# Designing a nanobody against a RelE/ParE family toxin

The target is a type II toxin-antitoxin system RelE/ParE family toxin from Pirellulaceae.

Target sequence: MNYRFHPEAESELHEAYDYYEAKREGLGGRFGEAFREALARVLQRPLAWGLLEAPYRLCRLKRFPYGILYEPREEEVIIVAVMHLHRGPGYWKDRVGPQ

Starting nanobody, numbered sequentially: QVQLQESGGGLVQAGGSLTLSCAVSGLTYPIHAMGWFRQAPGKEREFVAAIEVVLLTTYYTDSVKGRFTISRDNAKNTVFLQMNSLKPEDTAVYYCAASTGSSLRRFTSPANVDYWGQGTQVTVSS

Predicted starting complex, target first:
């Protein structure tokens, strides 16, 4: 299964990595591992994870308060956000509307 | 100041192997992509291989797929390019490159590279 990042989601991924690495050397790496494991679950079973708001789904990372917000499509997954789970609901909706 | 230092270049016979390395120093903020470009005489600098630091995703130009492997030492700011089955057309100056950018697809263009090394010559004789 192929995937693509929304540019703001890719930025969020790197910001989270930088945040954890700044808290403790090596912690950014652990976040990266958790993210890759969650992304693998999304790509293996794109329709298995909780529906947040149709068609968008959320797959949580283990051990970190983040989730992958994504839109499953027939041949690819669009990663809309790398979302801290305590952010306000709907902050990502501007990424998916008319350009 | 951010500095990228290449090593491992040299002269090798066709079919041989070389390992390039690139050490990064002087960072004041995170690098999100590292990789290699090359420039043969009379040609433009072209993308060879890259690794994204968080996803560990690797990318290769088509002509080196299956022969070259990029890797990174997580404990050090060092990237490696293992070059196997070398051909005369691989002869070039190889440049280490790094970016604070967030997308590997943008890194494949020299215009989107933030830091360059000085280059190391690789010469493959027939």
């Amino acid at each position: 299964m192929n995937y693509r990042f929304h540019p703001e989601a890719e930025s969020e991924l790197h910001e989270a990595y930088d945040y954890y690495e700044a808290k403790r050397e090596g912690l950014g790496g652990r976040f990266g591992e958790a993210f890759r494991e969650a992304l693998a679950r999304v790509l293996q079973r794109p329709l298995a994870w909780g529906l947040l708001e149709a068609p968008y789904r959320l797959c949580r990372l283990k051990r970190f308060p983040y989730g992958i917000l994504y839109e499953p499509r027939e041949e690819e997954v669009i990663i809309v956000a790398v979302m801290h789970l305590h952010r306000g609901p709907g902050y990502w909706k501007d990424r998916v509307g008319p350009q | 100041q951010v500095q990228l230092q290449e090593s491992g270049g040299g002269l090798v016979q066709a079919g041989g192997s070389l390992t390039l390395s690139c050490a990064v120093s002087g960072l004041t903020y995170p690098i999100h992509a590292m990789g290699w470009f090359r420039q043969a005489p009379g040609k433009e600098r072209e993308f060879v291989a890259a690794i994204e630091v968080v996803l560990l995703t690797t990318y290769y130009t088509d002509s080196v797929k299956g022969r070259f492997t990029i890797s990174r030492d997580n404990a050090k700011n060092t990237v490696f390019l293992q070059m196997n089955s070398l051909k005369p057309e691989d002869t070039a100056v190889y440049y280490c490159a790094a970016s604070t950018g967030s997308s590997l697809r943008r890194f494949t263009s020299p215009a989107n590279v933030d830091y360059w090394g000085q280059g190391t010559q690789v010469t493959v004789s027939s």

All structures and binding effects described here come from computational prediction, not laboratory measurement.

## Candidate 1

Q: Is isoleucine in place of the binder's Leu55 predicted to be enhancing, neutral or detrimental for affinity?

A: Strongly detrimental. Leu55, in CDR2, nestles against the target's hydrophobic Phe5, Leu13 and Phe35, whereas the mutant cannot be placed reliably. Isoleucine is also hydrophobic but branches closer to the backbone, suggesting that shape matters here.

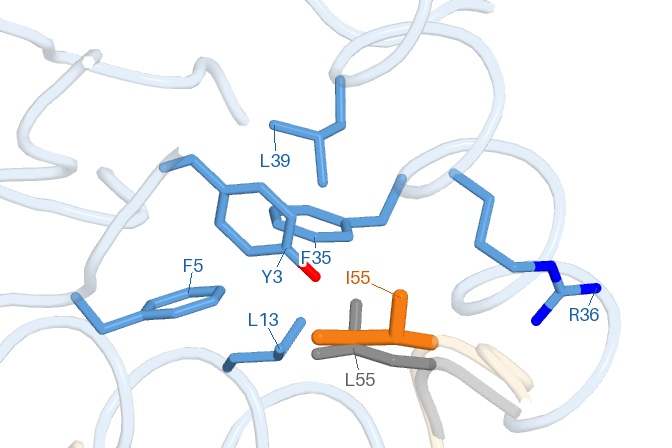
Isoleucine (orange) in place of Leu55 (gray), with target residues including Phe5, Leu13 and Phe35 in blue. Dashes in these pictures mark polar contacts in a single prediction; the text follows the consensus of the predictions, so the two can differ.

## Candidate 2

Q: Any binding benefit from asparagine in place of the binder's His32 and histidines in place of Ser102 and Ser103?

A: None. The set is a predicted liability. His32, in CDR1, rests against target His14 and hydrogen-bonds to target Asp18, while both CDR3 serines graze target Glu10. The mutant has no dependable placement, leaving the cause unclear.

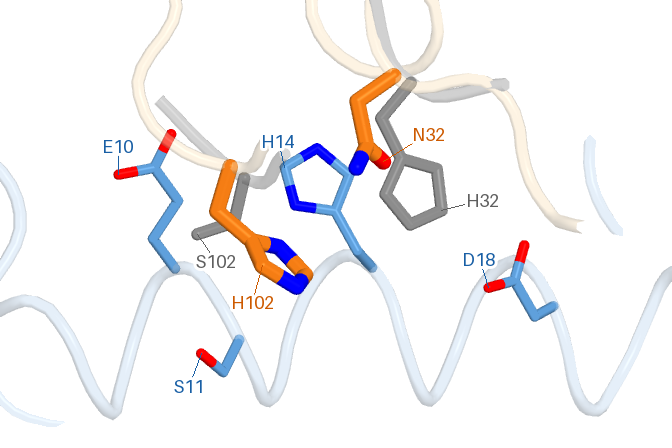
Asparagine in place of His32 and histidine in place of Ser102, near target Glu10, His14 and Asp18.

## Candidate 3

Q: Are proline in place of the binder's Leu56, arginine in place of Ser102 and tyrosine in place of Ser103 expected to enhance or reduce affinity?

A: Expected to reduce it sharply. Leu56 lies against target Arg36 in the incumbent, the best design so far; the mutant's position is uncertain. Proline may distort CDR2, or the larger CDR3 residues may crowd the interface.

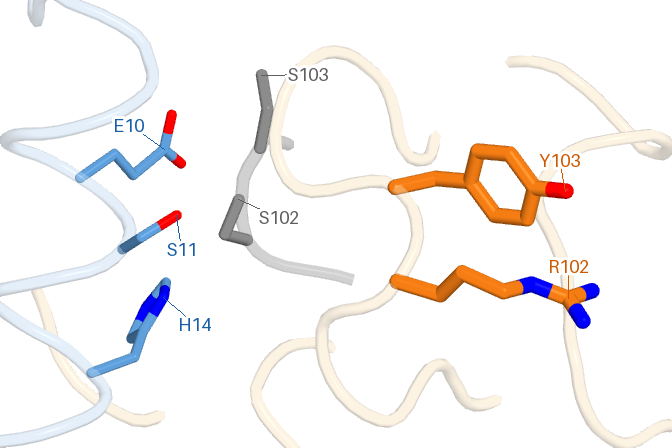
Arginine and tyrosine in place of Ser102 and Ser103, overlaid on the incumbent's pose near target Glu10 and His14.

## Candidate 4

Q: How does the model classify phenylalanine in place of the binder's His32, alanine in place of Val53 and asparagine in place of Ser102?

A: Highly detrimental, with no convincing complex. Phenylalanine cannot reproduce histidine's hydrogen bond to target Asp18, which may contribute. Val53 only brushes target Tyr17, but could help shape CDR2.

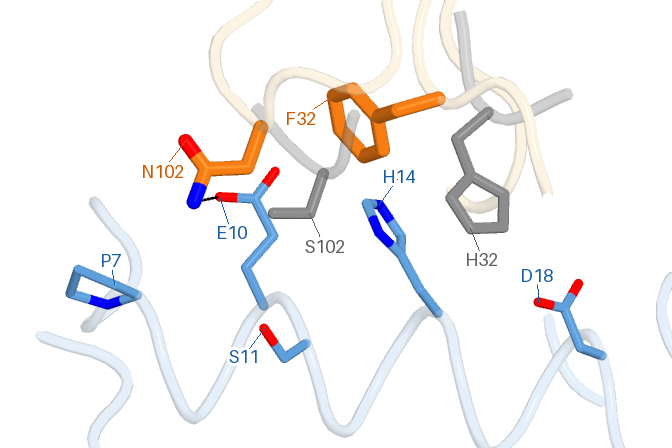
Phenylalanine in place of His32 and asparagine in place of Ser102, near target Glu10, His14 and Asp18.

## Candidate 5

Q: Any binding benefit from lysine in place of the binder's Pro30, asparagine in place of Leu55 and tyrosine in place of Thr57?

A: None. They are a major predicted liability. In the incumbent, Pro30 meets target Asp18 and Thr57 skims target Tyr3. The new contacts are unresolved, though polar asparagine probably suits Leu55's hydrophobic surroundings poorly.

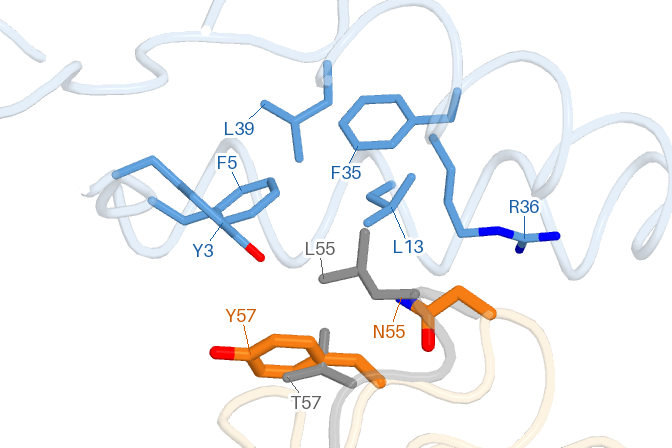
Asparagine in place of Leu55 and tyrosine in place of Thr57, overlaid near target Tyr3, Phe5 and Phe35.

## Candidate 6

Q: Should tyrosine in place of the binder's His32, glutamate in place of Leu56 and aspartate in place of Ser103 raise or lower affinity?

A: They are expected to lower it greatly, and no reliable arrangement emerges. Glutamate might pair with target Arg36, but aspartate could repel target Glu10, and tyrosine may disrupt the hydrogen bond to target Asp18.

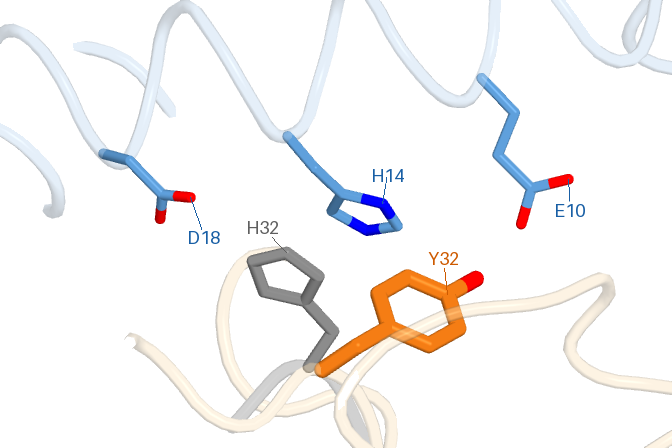
Tyrosine in place of His32, overlaid near target Glu10, His14 and Asp18.

## Candidate 7

Q: Is phenylalanine in place of the binder's Leu55 enhancing, neutral or detrimental for predicted affinity?

A: Severely detrimental. Leucine's fit against target Phe5, Leu13 and Phe35 gives way to an uncertain placement. The rigid ring may be too bulky for the same space, despite its aromatic neighbors.

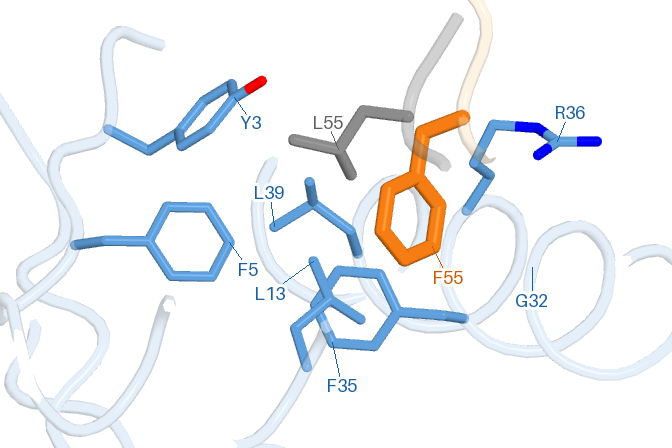
Phenylalanine in place of Leu55, overlaid near target Phe5, Leu13 and Phe35.

## Candidate 8

Q: Any binding benefit from aspartate in place of the binder's Pro30, arginine in place of His32 and tyrosine in place of Glu52?

A: Essentially no predicted benefit or harm, so the incumbent stays. Arg32 forms a salt bridge with target Asp18 and a hydrogen bond to target His14. Tyr52 keeps glutamate's hydrogen bond to that histidine and adds another to target Glu10. Losses may offset these gains: Asp30 makes no steady contact, and binder Val54 no longer rests against target His14.

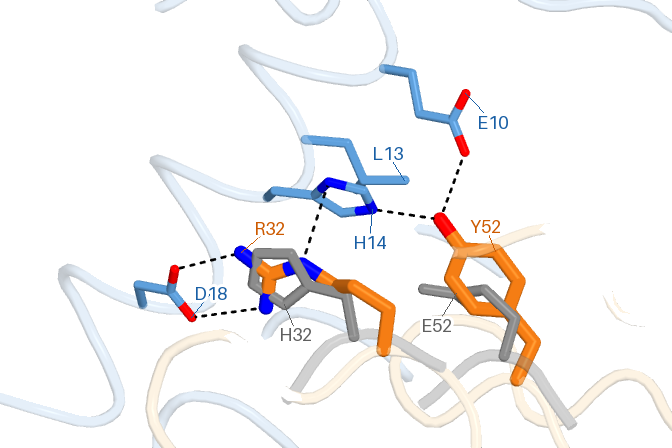
Arginine in place of His32 and tyrosine in place of Glu52, near target Glu10, His14 and Asp18.

## Candidate 9

Q: Are threonine in place of the binder's Pro30, tyrosine in place of Leu55 and glycine in place of Ser102 expected to enhance or reduce affinity?

A: Expected to reduce it heavily, with no trustworthy pose. Replacing the leucine beside target Phe5, Leu13 and Phe35 with a ring echoes candidate 7, although the other mutations may contribute.

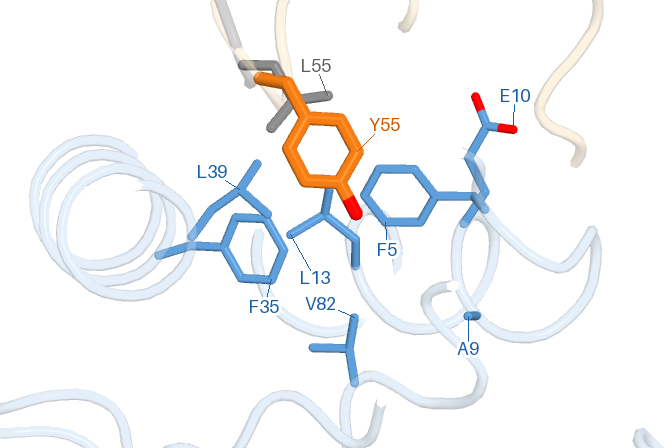
Tyrosine in place of Leu55, overlaid near target Phe5, Leu13 and Phe35.

## Candidate 10

Q: How does the model classify arginine alone in place of the binder's His32?

A: Enhancing for predicted affinity, and this becomes the incumbent. Arginine keeps the contact with target His14 and turns the hydrogen bond to target Asp18 into a salt bridge, plausibly helped by its reach and positive charge. Binder Arg72 and Ser102 gain hydrogen bonds to target Tyr17 and Glu10, respectively, while binder Val54 loses its packing against target His14. Candidate 8's other mutations apparently masked this benefit.

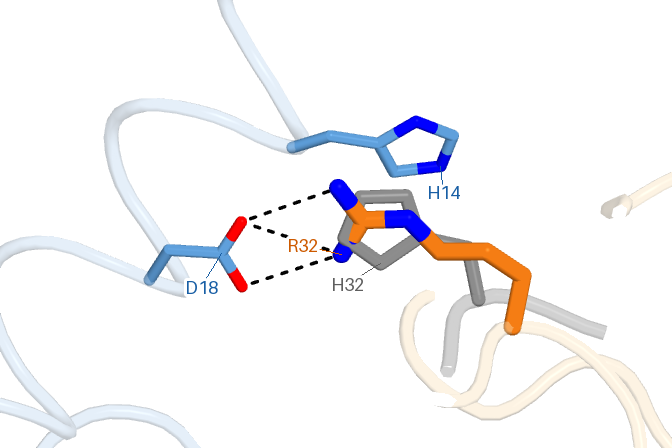
Arginine in place of His32, beside target His14 and Asp18.

## Candidate 11

Q: Any binding benefit from leucine in place of the binder's Pro30, isoleucine in place of Val54 and asparagine in place of Ser102?

A: None. Predicted binding weakens. Leu30 loses proline's contact with target Asp18. Ile54 retains valine's contacts with target Leu13, Tyr17 and Arg36 and adds His14, while Asn102 preserves the hydrogen bond to target Glu10. These contacts do not clearly explain the decline.

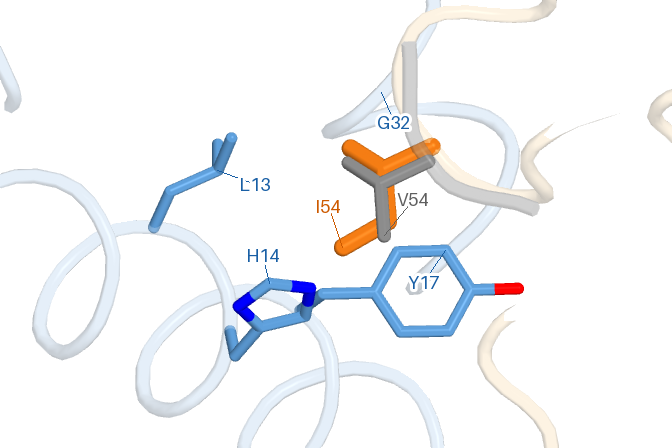
Isoleucine in place of Val54, near target Leu13, His14 and Tyr17.

## Candidate 12

Q: Should arginine in place of the binder's Glu52, serine in place of Leu55 and threonine in place of Ser102 raise or lower affinity?

A: A steep fall is expected. The incumbent's Glu52 grazes target His14 and its Ser102 hydrogen-bonds to target Glu10; the mutant's contacts are uncertain. Small, polar serine probably cannot cover the hydrophobic patch as Leu55 does.

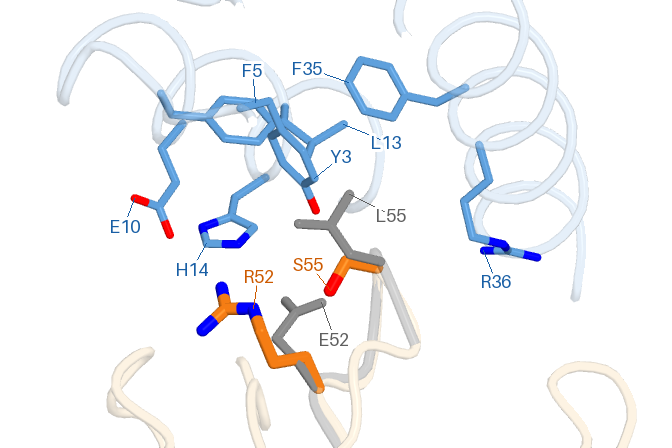
Serine in place of Leu55 and arginine in place of Glu52, overlaid near target Phe5, His14 and Phe35.

## Candidate 13

Q: Are threonine in place of the binder's Val53, alanine in place of Val54 and isoleucine in place of Ser102 enhancing, neutral or detrimental?

A: Very detrimental to predicted binding, with no settled placement. Alanine offers less surface to target Leu13 and Tyr17, and isoleucine lacks a hydroxyl to offer target Glu10. Either could matter.

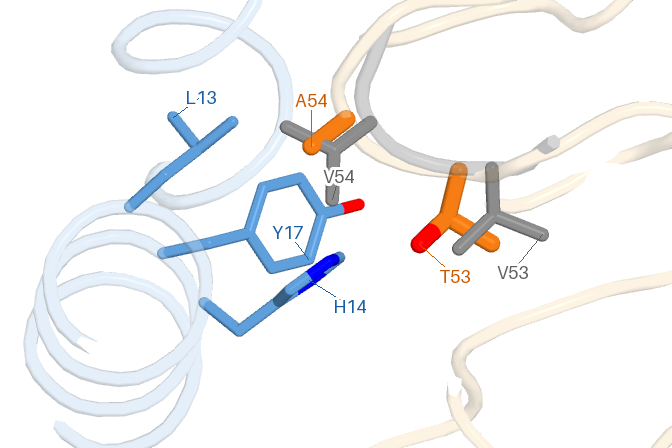
Alanine in place of Val54 and threonine in place of Val53, near target Leu13, His14 and Tyr17.

## Candidate 14

Q: Any binding benefit from tyrosine in place of the binder's Arg32, leucine in place of Val53 and isoleucine in place of Ser102?

A: None. The computed penalty is large and the complex poorly defined. Tyrosine cannot keep the salt bridge to target Asp18, and the hydrogen bond from position 102 to target Glu10 probably goes too.

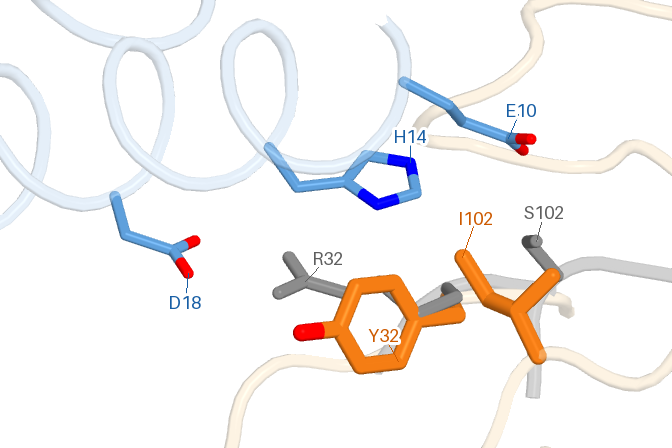
Isoleucine in place of Ser102 and tyrosine in place of Arg32, overlaid near target Glu10, His14 and Asp18.

## Candidate 15

Q: Are arginine in place of the binder's Tyr29, glycine in place of Pro30 and serine in place of Thr108 expected to enhance or reduce affinity?

A: Expected to enhance it, and all three enter the incumbent. Tyr29 has no steady target contact, but Arg29 leans against target Asp18, which Gly30 now only brushes. Glycine's flexibility may help CDR1 bring positive charge toward that acid. Position 108, in CDR3, lacks steady contact before and after. No mutation can be credited individually.

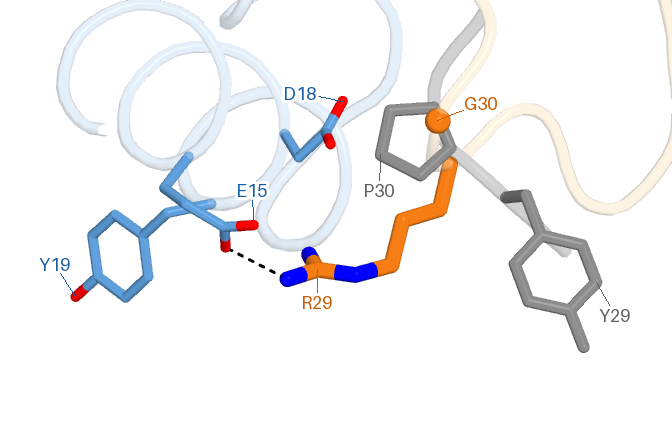
Arginine in place of Tyr29 and glycine in place of Pro30, with the old binder overlaid on the new pose near target Glu15, Asp18 and Tyr19.

## Candidate 16

Q: How does the model classify aspartate in place of the binder's Glu52, phenylalanine in place of Leu55 and asparagine in place of Ser102?

A: Strongly detrimental. The pose shifts, and Phe55 leaves target Phe5 for a broader patch including His14, Tyr17 and Phe31. Asp52 still hydrogen-bonds to target His14, and Asn102 switches there from target Glu10. Binder Arg29, Arg32 and Val54 lose their packing against target Asp18, His14 and Leu13, respectively. New contacts, including binder Thr57 against target Tyr3 and Phe5, apparently cannot compensate.

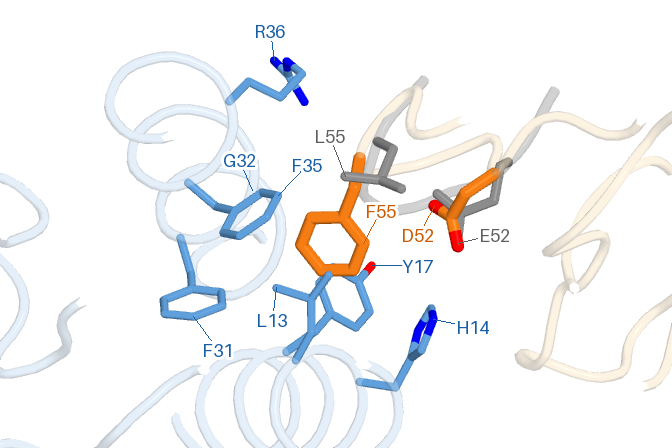
Phenylalanine in place of Leu55 and aspartate in place of Glu52, near target His14, Tyr17 and Phe35.

## Candidate 17

Q: Any binding benefit from serine in place of the binder's Thr28, proline in place of Gly30 and isoleucine in place of Leu56?

A: None. They are a serious predicted liability, leaving no credible pose. Thr28 and Gly30 lightly touch target Glu21 and Asp18, respectively. Proline, tolerated earlier, might now restrict binder Arg29, or isoleucine might fit target Arg36 less well than leucine.

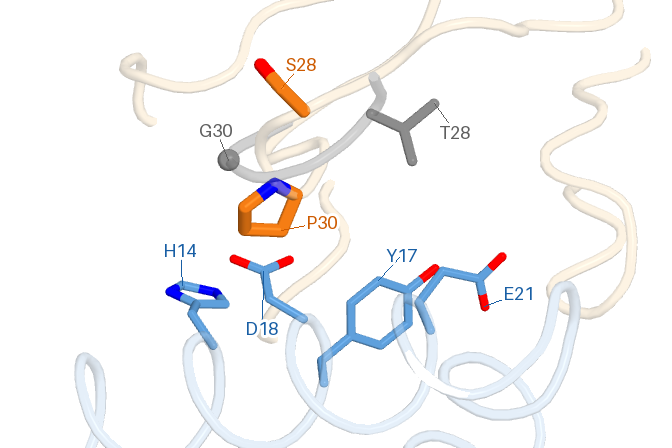
Proline in place of Gly30 and serine in place of Thr28, overlaid near target Asp18 and Glu21.

## What the predictions favor

Candidate 15 is the best design, with far better predicted binding than the start. It carries the new residues Arg29, Gly30, Arg32 and Ser108.

Final sequence: QVQLQESGGGLVQAGGSLTLSCAVSGLTRGIRAMGWFRQAPGKEREFVAAIEVVLLTTYYTDSVKGRFTISRDNAKNTVFLQMNSLKPEDTAVYYCAASTGSSLRRFSSPANVDYWGQGTQVTVSS

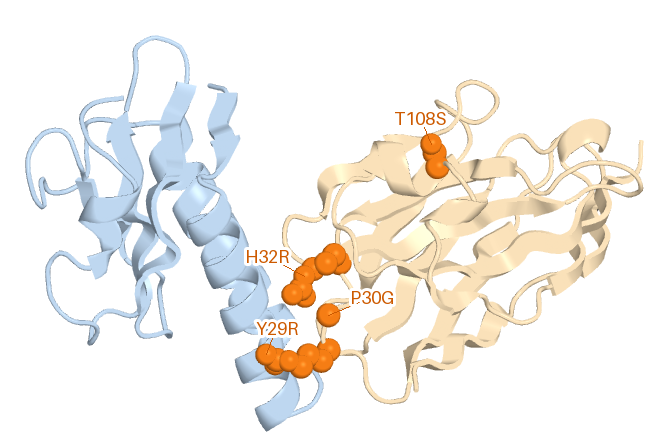
The final complex, with the target pale blue, the binder pale orange and mutated side chains as orange spheres.

The predictions favor a closely fitted hydrophobic CDR2. Leu55 sits against target Phe5, Leu13 and Phe35, and Leu56 against target Arg36. Val54 meets target Leu13 and Tyr17 and makes a backbone hydrogen bond to target Arg36.

Around this core, they favor arginine at binder position 32 to pair with target Asp18, with the Arg29, Gly30 and Ser108 combination helping as a group. Polar binder residues Glu52 and Ser102 hydrogen-bond to target His14 and Glu10, respectively, as framework Arg72 and Asn77 do to target Tyr17 and Glu21.

Above all, the predictions disfavor replacing the binder's Leu55, even with hydrophobic isoleucine or phenylalanine. They also caution against changing its Leu56, shrinking Val54, or putting asparagine, phenylalanine or tyrosine at position 32, although that evidence comes only from combined mutations.